Substitutions in a nanobody against a Sel1 repeat protein

The target is a Sel1 repeat family protein from Gammaproteobacteria, and the sequence used here may be just one domain of it. The binding site is largely helical, with a few loops contributing, and it mixes aromatic and aliphatic side chains with polar and charged ones.

Target sequence: MSAADEMTLRSGVNAFESKQFATAMQLLSPLAEQGNAEAQYRVAIMHQNGLIGSADLQRAATMMQRAADQNHPLAQHGIGFMYMEGEGVRQDITQAIEWFEKAATQGLTGSLTTLGMIYQEGKGVPIDEAKAKAYYQQAGFEM

Starting nanobody sequence: QVQLQESGGGLVQAGGSLRLSCAASGNRYLTYEMGWYRQAPGKEREFVAAIYPPGLTKYADSVKGRFTISRDNAKNTVYLQMNSLKPEDTAVYYCASNVDFYWGQGTQVTVSS

Predicted structure:
């Protein structure tokens, strides 16, 4: 990534974090189209939550998936959530679990606790208390 | 459109208590990790507390035993109960979703000696 692209990314992320979403989209969208995973993730969030207008869940899922395919951990969790809820993609708990597990291997506490909840409650899978406990323990909780 | 709105800040004497609230629009925040962060003047934003599905919690060492994070799913609201407040707790407190890197506007907490 060029120095100019790195500065544009930093400015776009700063705009996003300052809730200047129109500016963030203007700066990040070209980088997302060029394949920048962080830009793709933030563009996905803006579409998913309607931060620049009406939500566009299909566009959100497309961008989230692209960032997830590049091992962006928050995008892996995000696409896992989208599969779990059927947001912009057909609901598919098997895909959701696979993506949450990828995010979990990168240390995301929220992905581990979500996996724990899936098996504790039997969300599209049989209840498995031992597996749920193992995920919670990996997340740093005493069970 | 998803929004986070903090409230409950104010001026309080050392040893006092405050309860912060974070109202969320949208159902994503009911099923995701939510957190409280704070930023004192001249310092970087720091982690305070987080709540994870199905209600598991983590705290910064500096607030453990004094602060309690909780969630009311019926009201789509996350709370931070702050007890035994100290002057070093003075900061702007932000509610956040760590999944979305999305912050509220913040609420000022000022603890006087």
């Amino acid at each position: 990534m060029s120095a100019a692209d790195e500065m544009t990314l930093r400015s776009g992320v700063n705009a996003f974090e300052s809730k200047q979403f129109a500016t963030a989209m203007q700066l990040l969208s070209p980088l997302a189209e060029q394949g920048n995973a962080e830009a793709q993730y933030r563009v996905a969030i803006m579409h998913q939550n309607g931060l620049i207008g009406s939500a566009d869940l299909q566009r959100a899922a497309t961008m989230m998936q692209r960032a997830a395919d590049q091992n962006h951990p928050l995008a892996q969790h995000g696409i896992g959530f989208m599969y779990m809820e059927g947001e912009g993609v057909r609901q598919d708990i098997t895909q959701a679990i696979e993506w949450f597990e990828k995010a979990a291997t990168q240390g995301l506490t929220g992905s581990l606790t979500t996996l724990g909840m899936i098996y504790q409650e039997g969300k599209g899978v049989p209840i498995d208390e031992a597996k749920a406990k193992a995920y919670y323990q990996q997340a740093g909780f005493e069970m | 459109q998803v929004q986070l709105q903090e409230s409950g800040g104010g001026l309080v004497q050392a040893g006092g208590s405050l309860r912060l609230s974070c109202a969320a629009s949208g159902n994503r925040y009911l099923t995701y990790e939510m957190g409280w962060y704070r930023q004192a003047p001249g310092k970087e934003r720091e982690f305070v507390a987080a709540i994870y599905p199905p209600g598991l919690t983590k705290y910064a060492d500096s607030v453990k035993g004094r602060f309690t994070i909780s969630r009311d799913n019926a009201k789509n609201t996350v709370y931070l109960q702050m007890n035994s407040l100290k002057p070093e707790d003075t900061a702007v407190y932000y509610c956040a979703s760590n999944v979305d890197f999305y912050w509220g506007q913040g609420t000022q907490v000022t603890v006087s000696s």

Residues are numbered sequentially along each chain, not by an antibody scheme. All structures here, and all gains, losses and ties in binding, are computed estimates rather than measurements.

In the starting model, the nanobody's CDR1 sets R28 against target Q48 and E87, and Y32 against target H77 and F81. CDR2 uses Y52, P53, P54, L56 and K58 to cover the surface around target T113, Y136 and F141. In CDR3, F101 lies against target Y41, R42 and L74, and Y102 against target F21 and L51. The framework also touches target N49 and K19. Each mutant is built on the current lead, initially this starting design, and compared with it. Substitutions always refer to the nanobody.

With T57W/V99F in place, predicted binding is far weaker than for the current lead. T57 in CDR2 only grazes target F141, and V99 in CDR3 only grazes target Y41. The mutant cannot be placed on the target with confidence, so there are no new contacts to read. One or both aromatic rings may be too large for the available space, but their effects cannot be separated. Neither is kept.

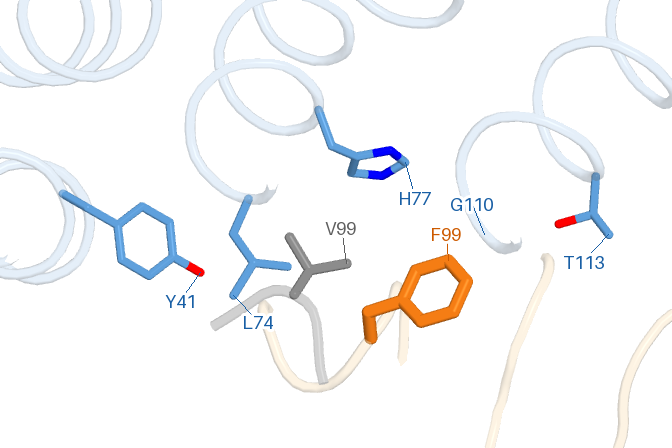
V99F near target Y41, L74 and H77, with the old side chain in gray, the new one in orange and target residues in blue. In every panel, a dashed line is a polar contact in that particular model; a bond that most other predictions lack is treated as absent in the text.

P53R/L56F, both in CDR2, seems to leave predicted affinity about where it was. P53 makes a backbone hydrogen bond to target T113, whereas R53 instead rests against target M117. L56 touches target T113, Y136 and F141, while F56 keeps the aromatic partners and trades T113 for M143. The pose shifts, bringing nanobody Y32 to target M117, K58 to target T109 and W103 to target E17. Gains and losses may simply cancel, and the lead is unchanged.

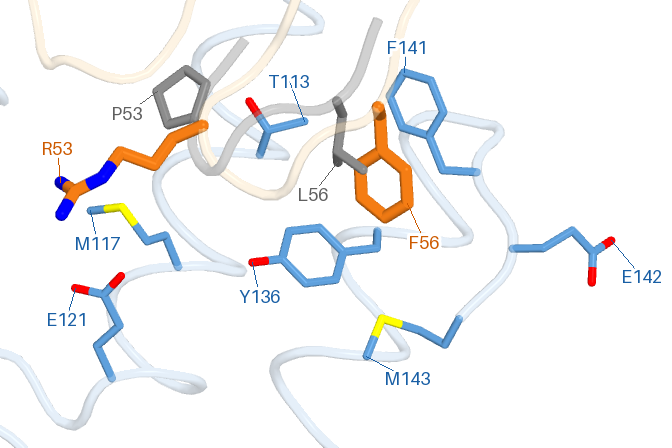
P53R and L56F among target T113, M117, Y136, F141 and M143.

It seems from the modelling that L56W, placed in the current lead, is highly unfavorable to binding. Leucine fits against target T113, Y136 and F141, but the tryptophan mutant has no reliable pose. Since phenylalanine was accommodated here, at least alongside P53R, the larger indole may exceed what this hydrophobic patch can take. Leucine stays.

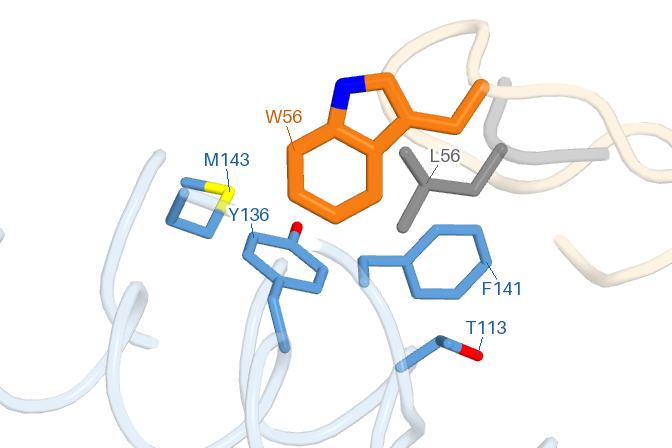
L56W beside target T113, Y136, F141 and M143.

One would expect the Y52R/F101A mutant to bind much more weakly than the current lead. Y52 in CDR2 lies across target T109, G110, T113 and F141, and F101 in CDR3 meets target Y41, R42 and L74. No dependable complex emerges once both are replaced. Losing broad aromatic surfaces from separate parts of the interface is a plausible cause, though the share of each is unknown. The pair is dropped.

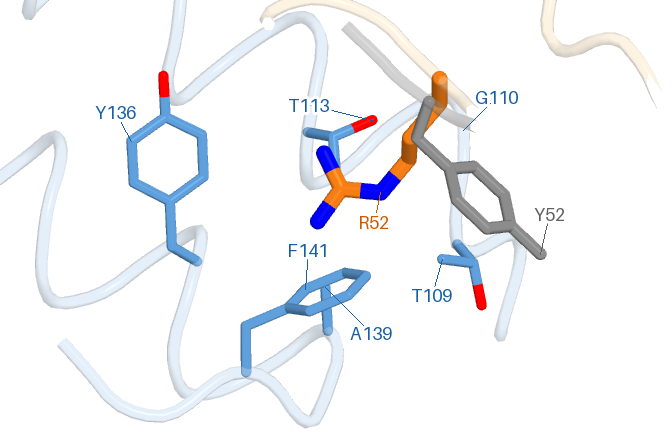
Y52R, laid onto the earlier design's pose, with target T109, G110, T113 and F141.

With L56K in place, computed binding falls far below that of the current lead. The leucine contacts with target T113, Y136 and F141 give way to a complex too uncertain to interpret. Lysine brings a charge to a largely nonpolar patch, where shedding its water would probably go unrewarded. Position 56 remains leucine.

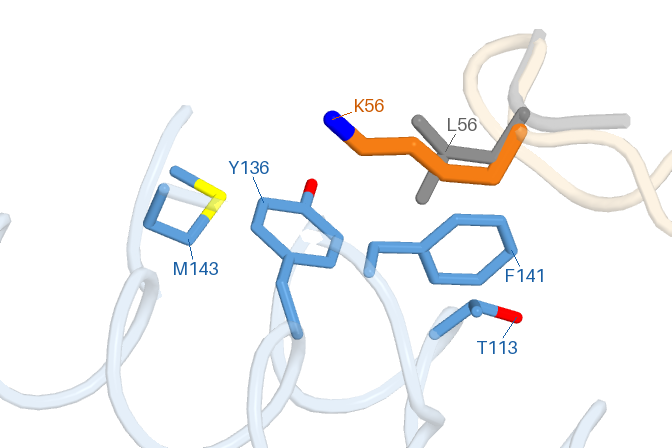
L56K next to target T113, Y136, F141 and M143.

P53L/N98Q seems to enhance predicted affinity. L53 retains the backbone hydrogen bond to target T113 and adds side-chain contact with target M117, which nanobody P54 also reaches as the pose shifts. In CDR3, N98 only brushes target L74, and Q98 has no consistent partner. Leucine against methionine is a good hydrophobic match and, unlike the arginine tried earlier, comes with the hydrogen bond intact. That suggests an explanation, but neither substitution is tested alone. Both are carried into the new lead.

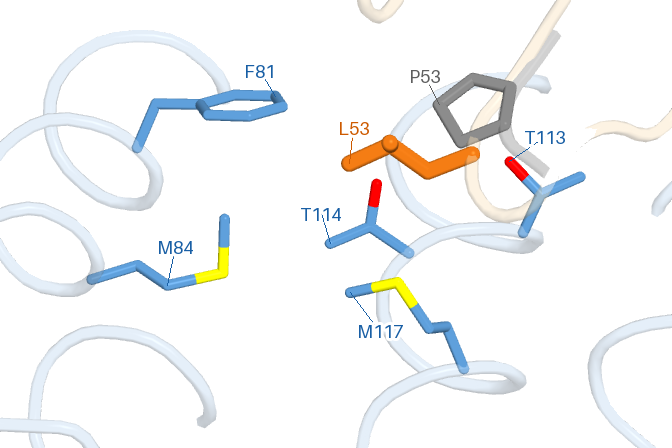
P53L with target F81, M84, T113, T114 and M117.

It seems that D100S, placed in the current lead, is favorable to modelled binding. The CDR3 aspartate has no steady partner on the target, while serine hydrogen bonds to target N49. Nanobody R28 also gains a salt bridge with target E85, and V99 settles against target F81. A small neutral hydroxyl probably suits this spot better than an unpaired negative charge. This mutant becomes the lead.

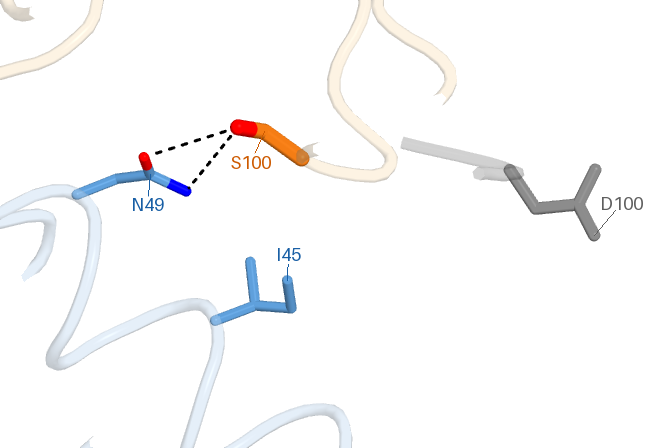
D100S near target I45 and N49, with the old binder laid onto the new pose.

One would expect Y29I/Y102N to bind far less tightly than the current lead. In the lead, Y29 of CDR1 lies against target F81 and E87 and hydrogen bonds to E87, while Y102 of CDR3 contacts target K19, F21 and L51. Neither replacement holds a lasting contact. Nanobody V2 and N27 also lose contacts with target N49, and the R28 bridge to target E85 breaks. New contacts, including nanobody T31 with target F81, apparently do not compensate. The loss cannot be assigned to either substitution, and both are discarded.

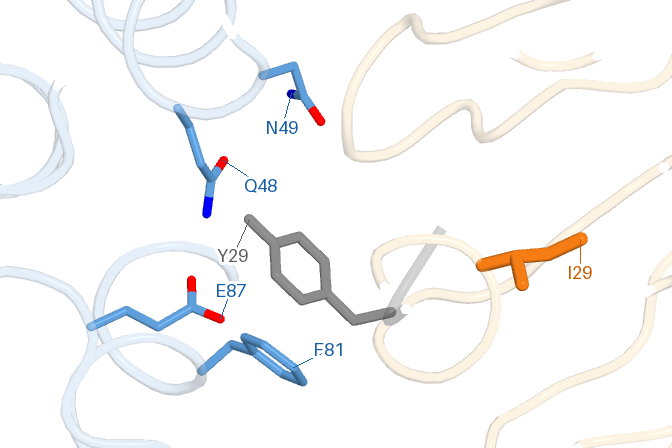
Y29I facing target Q48, N49, F81 and E87.

With Y29N in place, predicted binding is about the same as for the current lead. Asparagine gives up the tyrosine's contacts with target F81 and E87 and makes no stable ones of its own. Nanobody N27 loses its bond to target N49, R28 its bridge to target E85, and V99 its contact with target F81. In exchange, N27 and R28 engage target Q48, and nanobody Q1 meets target G50. The tyrosine thus appears dispensable when its neighbors find other partners, but the lead stays as it is.

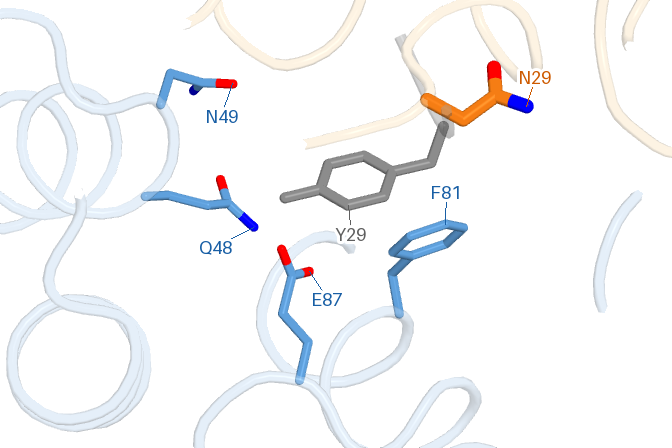
Y29N alongside target Q48, N49, F81 and E87.

Y29F seems to diminish computed affinity sharply. Removing just the hydroxyl eliminates the hydrogen bond to target E87, and the ring no longer stays against target F81 or E87. Nanobody V2 and N27 lose their hydrogen bonds to target N49, and R28 its bridge to target E85, while a few contacts form elsewhere, such as nanobody R28 with target Q48. Asparagine also lacks steady contacts yet is tolerated, so the missing E87 bond cannot be the whole explanation. A purely nonpolar side chain may be poorly suited beside this acidic loop residue, which would also fit the isoleucine mutant. Y29F is not kept.

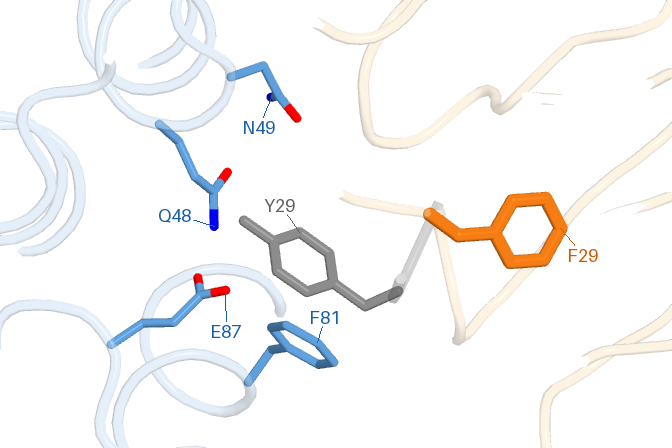
Y29F in the vicinity of target Q48, N49, F81 and E87.

It seems that Y32Q/K58L, placed in the current lead, is unfavorable to predicted binding. Glutamine at 32 in CDR1 still touches target F81, as tyrosine does. K58 in CDR2 hydrogen bonds to the backbone of target A139 and lies along target F141, and leucine does neither. Nanobody V99 trades contact with target F81 for a backbone hydrogen bond to target Y41, S100 gains target I45, and F101 loses target F16. The missing lysine contacts are a likely cost, although the smaller side chain at 32 could matter too. The lead retains Y32 and K58.

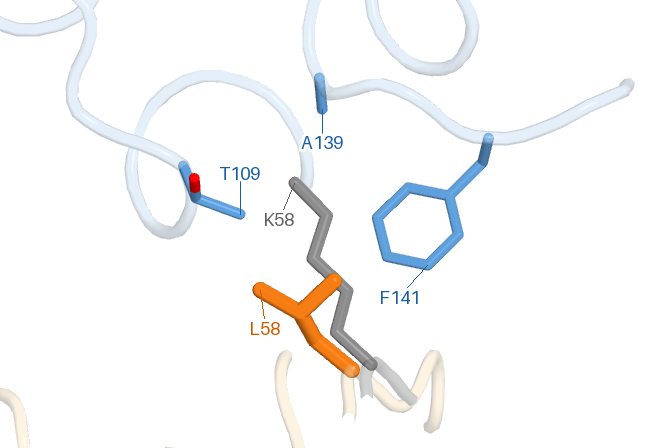
K58L close to target T109, A139 and F141.

One would expect the L53I/L56I mutant to bind the target much more weakly than the current lead. Both isoleucines keep the leucines' partners: target T113 and M117 for position 53, and target T113, Y136 and F141 for position 56. The local contacts therefore do not explain the drop. Farther away, nanobody Y29 gains contact with target E85, but the gains that accompanied D100S disappear. Branching next to the backbone may alter how CDR2 sits and so disturb the other loops. Both leucines stay.

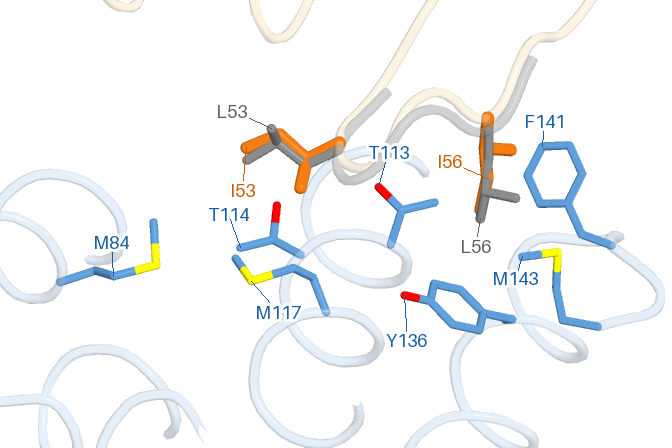
L53I and L56I with target T113, M117, Y136 and F141.

With Y29R in place, modelled binding is stronger than for the current lead. Arginine replaces the tyrosine's packing and hydrogen bond with a salt bridge to target E87. Nanobody Y32 gains a hydrogen bond to target E85, F101 reaches target I45, and S100 now bonds to target N49 through its backbone. Charge complementarity is the likely benefit, and it fits the pattern at position 29, where polar side chains are accepted and nonpolar ones fare badly. Y29R joins the lead.

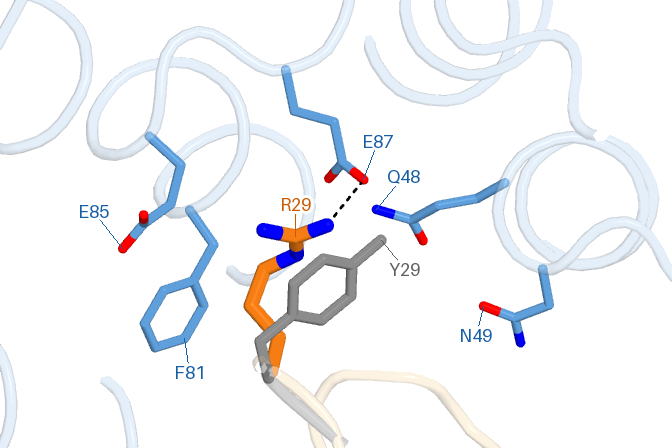
Y29R with target Q48, N49, F81, E85 and E87.

Y52D seems to reduce predicted affinity drastically. The tyrosine covers target T109, G110 and T113, and with aspartate no trustworthy pose is found. A ring can lie flat over the surface that a glycine leaves open, whereas a short carboxylate covers little and has no positive partner among these residues. This single substitution suggests that the Y52 change could have been enough to undermine Y52R/F101A. Tyrosine is retained.

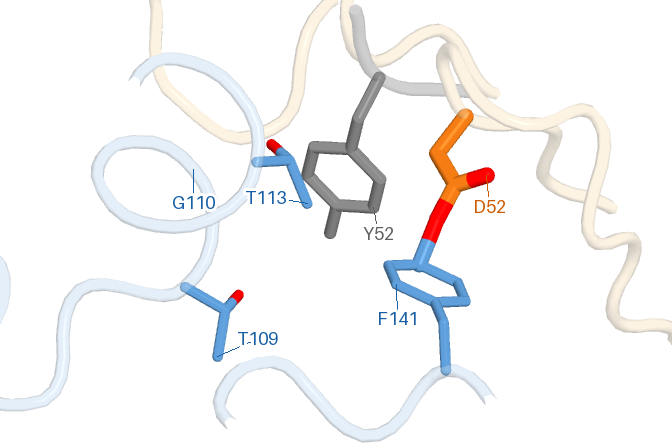
Y52D over target T109, G110, T113 and F141.

It seems that S100I, placed in the current lead, works against computed binding. Isoleucine gains hydrophobic contact with target I45 but loses the serine's backbone hydrogen bond to target N49. Nanobody V2 also loses its backbone bond to N49, and Y32 parts from target E85. New contacts from nanobody V2 to target L51 and V99 to target Y41 do not appear to repay this. The extra bulk may nudge the nanobody out of its polar contacts, and the substitution is dropped.

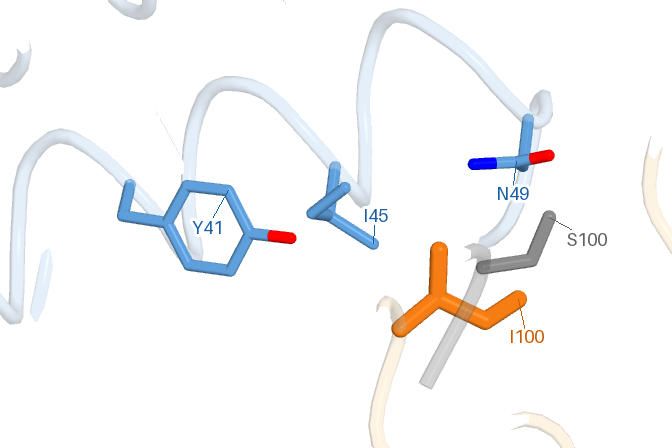
S100I beside target Y41, I45 and N49, with the old binder laid onto the new pose.

One would expect S100Q to bind more weakly than the current lead. In place of the serine's backbone bond, glutamine makes its own hydrogen bond to target N49 and also touches target I45. Yet nanobody Y32 again loses target E85, and V99 leaves target F81 for a backbone bond to target Y41. Since a polar and a nonpolar replacement cause similar rearrangements, size is the more likely problem. Serine stays.

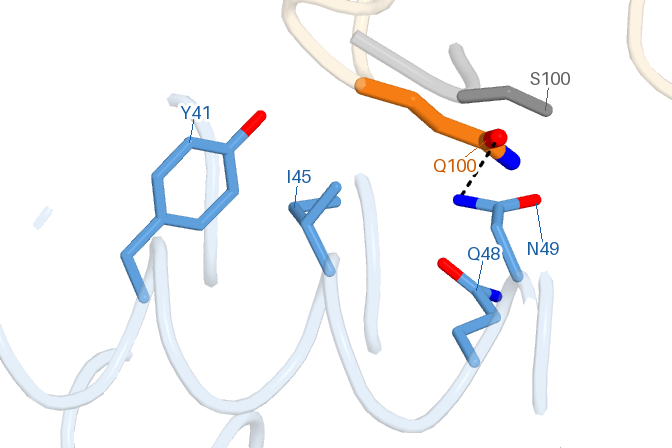
S100Q among target Y41, I45, Q48 and N49.

The best design overall carries Y29R/P53L/N98Q/D100S. It is predicted to bind far better than the starting nanobody, and its interface is modelled with confidence.

Final nanobody sequence: QVQLQESGGGLVQAGGSLRLSCAASGNRRLTYEMGWYRQAPGKEREFVAAIYLPGLTKYADSVKGRFTISRDNAKNTVYLQMNSLKPEDTAVYYCASQVSFYWGQGTQVTVSS

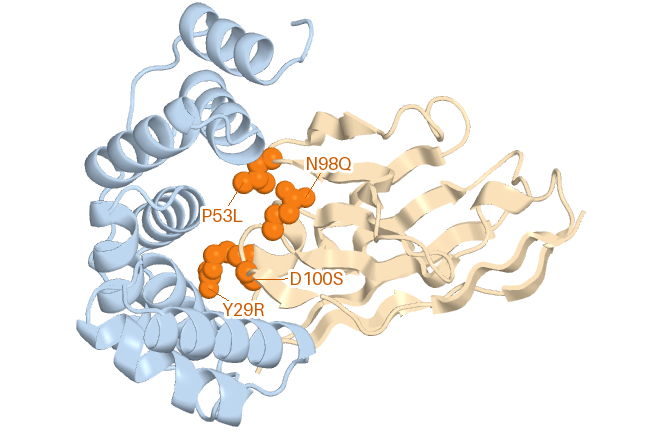
The whole final complex, with the target in pale blue, the nanobody in pale orange and the side chains that differ from the start as orange spheres.

The predictions favor a binder that meets the target's acidic E85 and E87 with positive charge, supplied here by R28 and R29. Nanobody Y32 supports this by touching target F81 and hydrogen bonding to E85, while E33 bonds to target H77. In CDR2 they favor a tyrosine at 52 over target T109, G110 and T113, a leucine at 53 against target F81 and M117, and a leucine at 56 against target Y136 and F141. K58 is worth preserving for its reach to the target A139 backbone. In CDR3 they favor a small neutral residue at 100, beside target N49. The aromatics F101, Y102 and W103 cover the region around target F16, K19, F21, Y41 and I45, though none was tested alone.

The predictions argue against nonpolar residues at 29, charged residues at 52, tryptophan or lysine at 56, and either aspartate or larger side chains at 100. Paired isoleucines at 53 and 56, and paired aromatics at 57 and 99, are also best avoided. A new local contact is most promising when the contacts made by the other loops survive alongside it.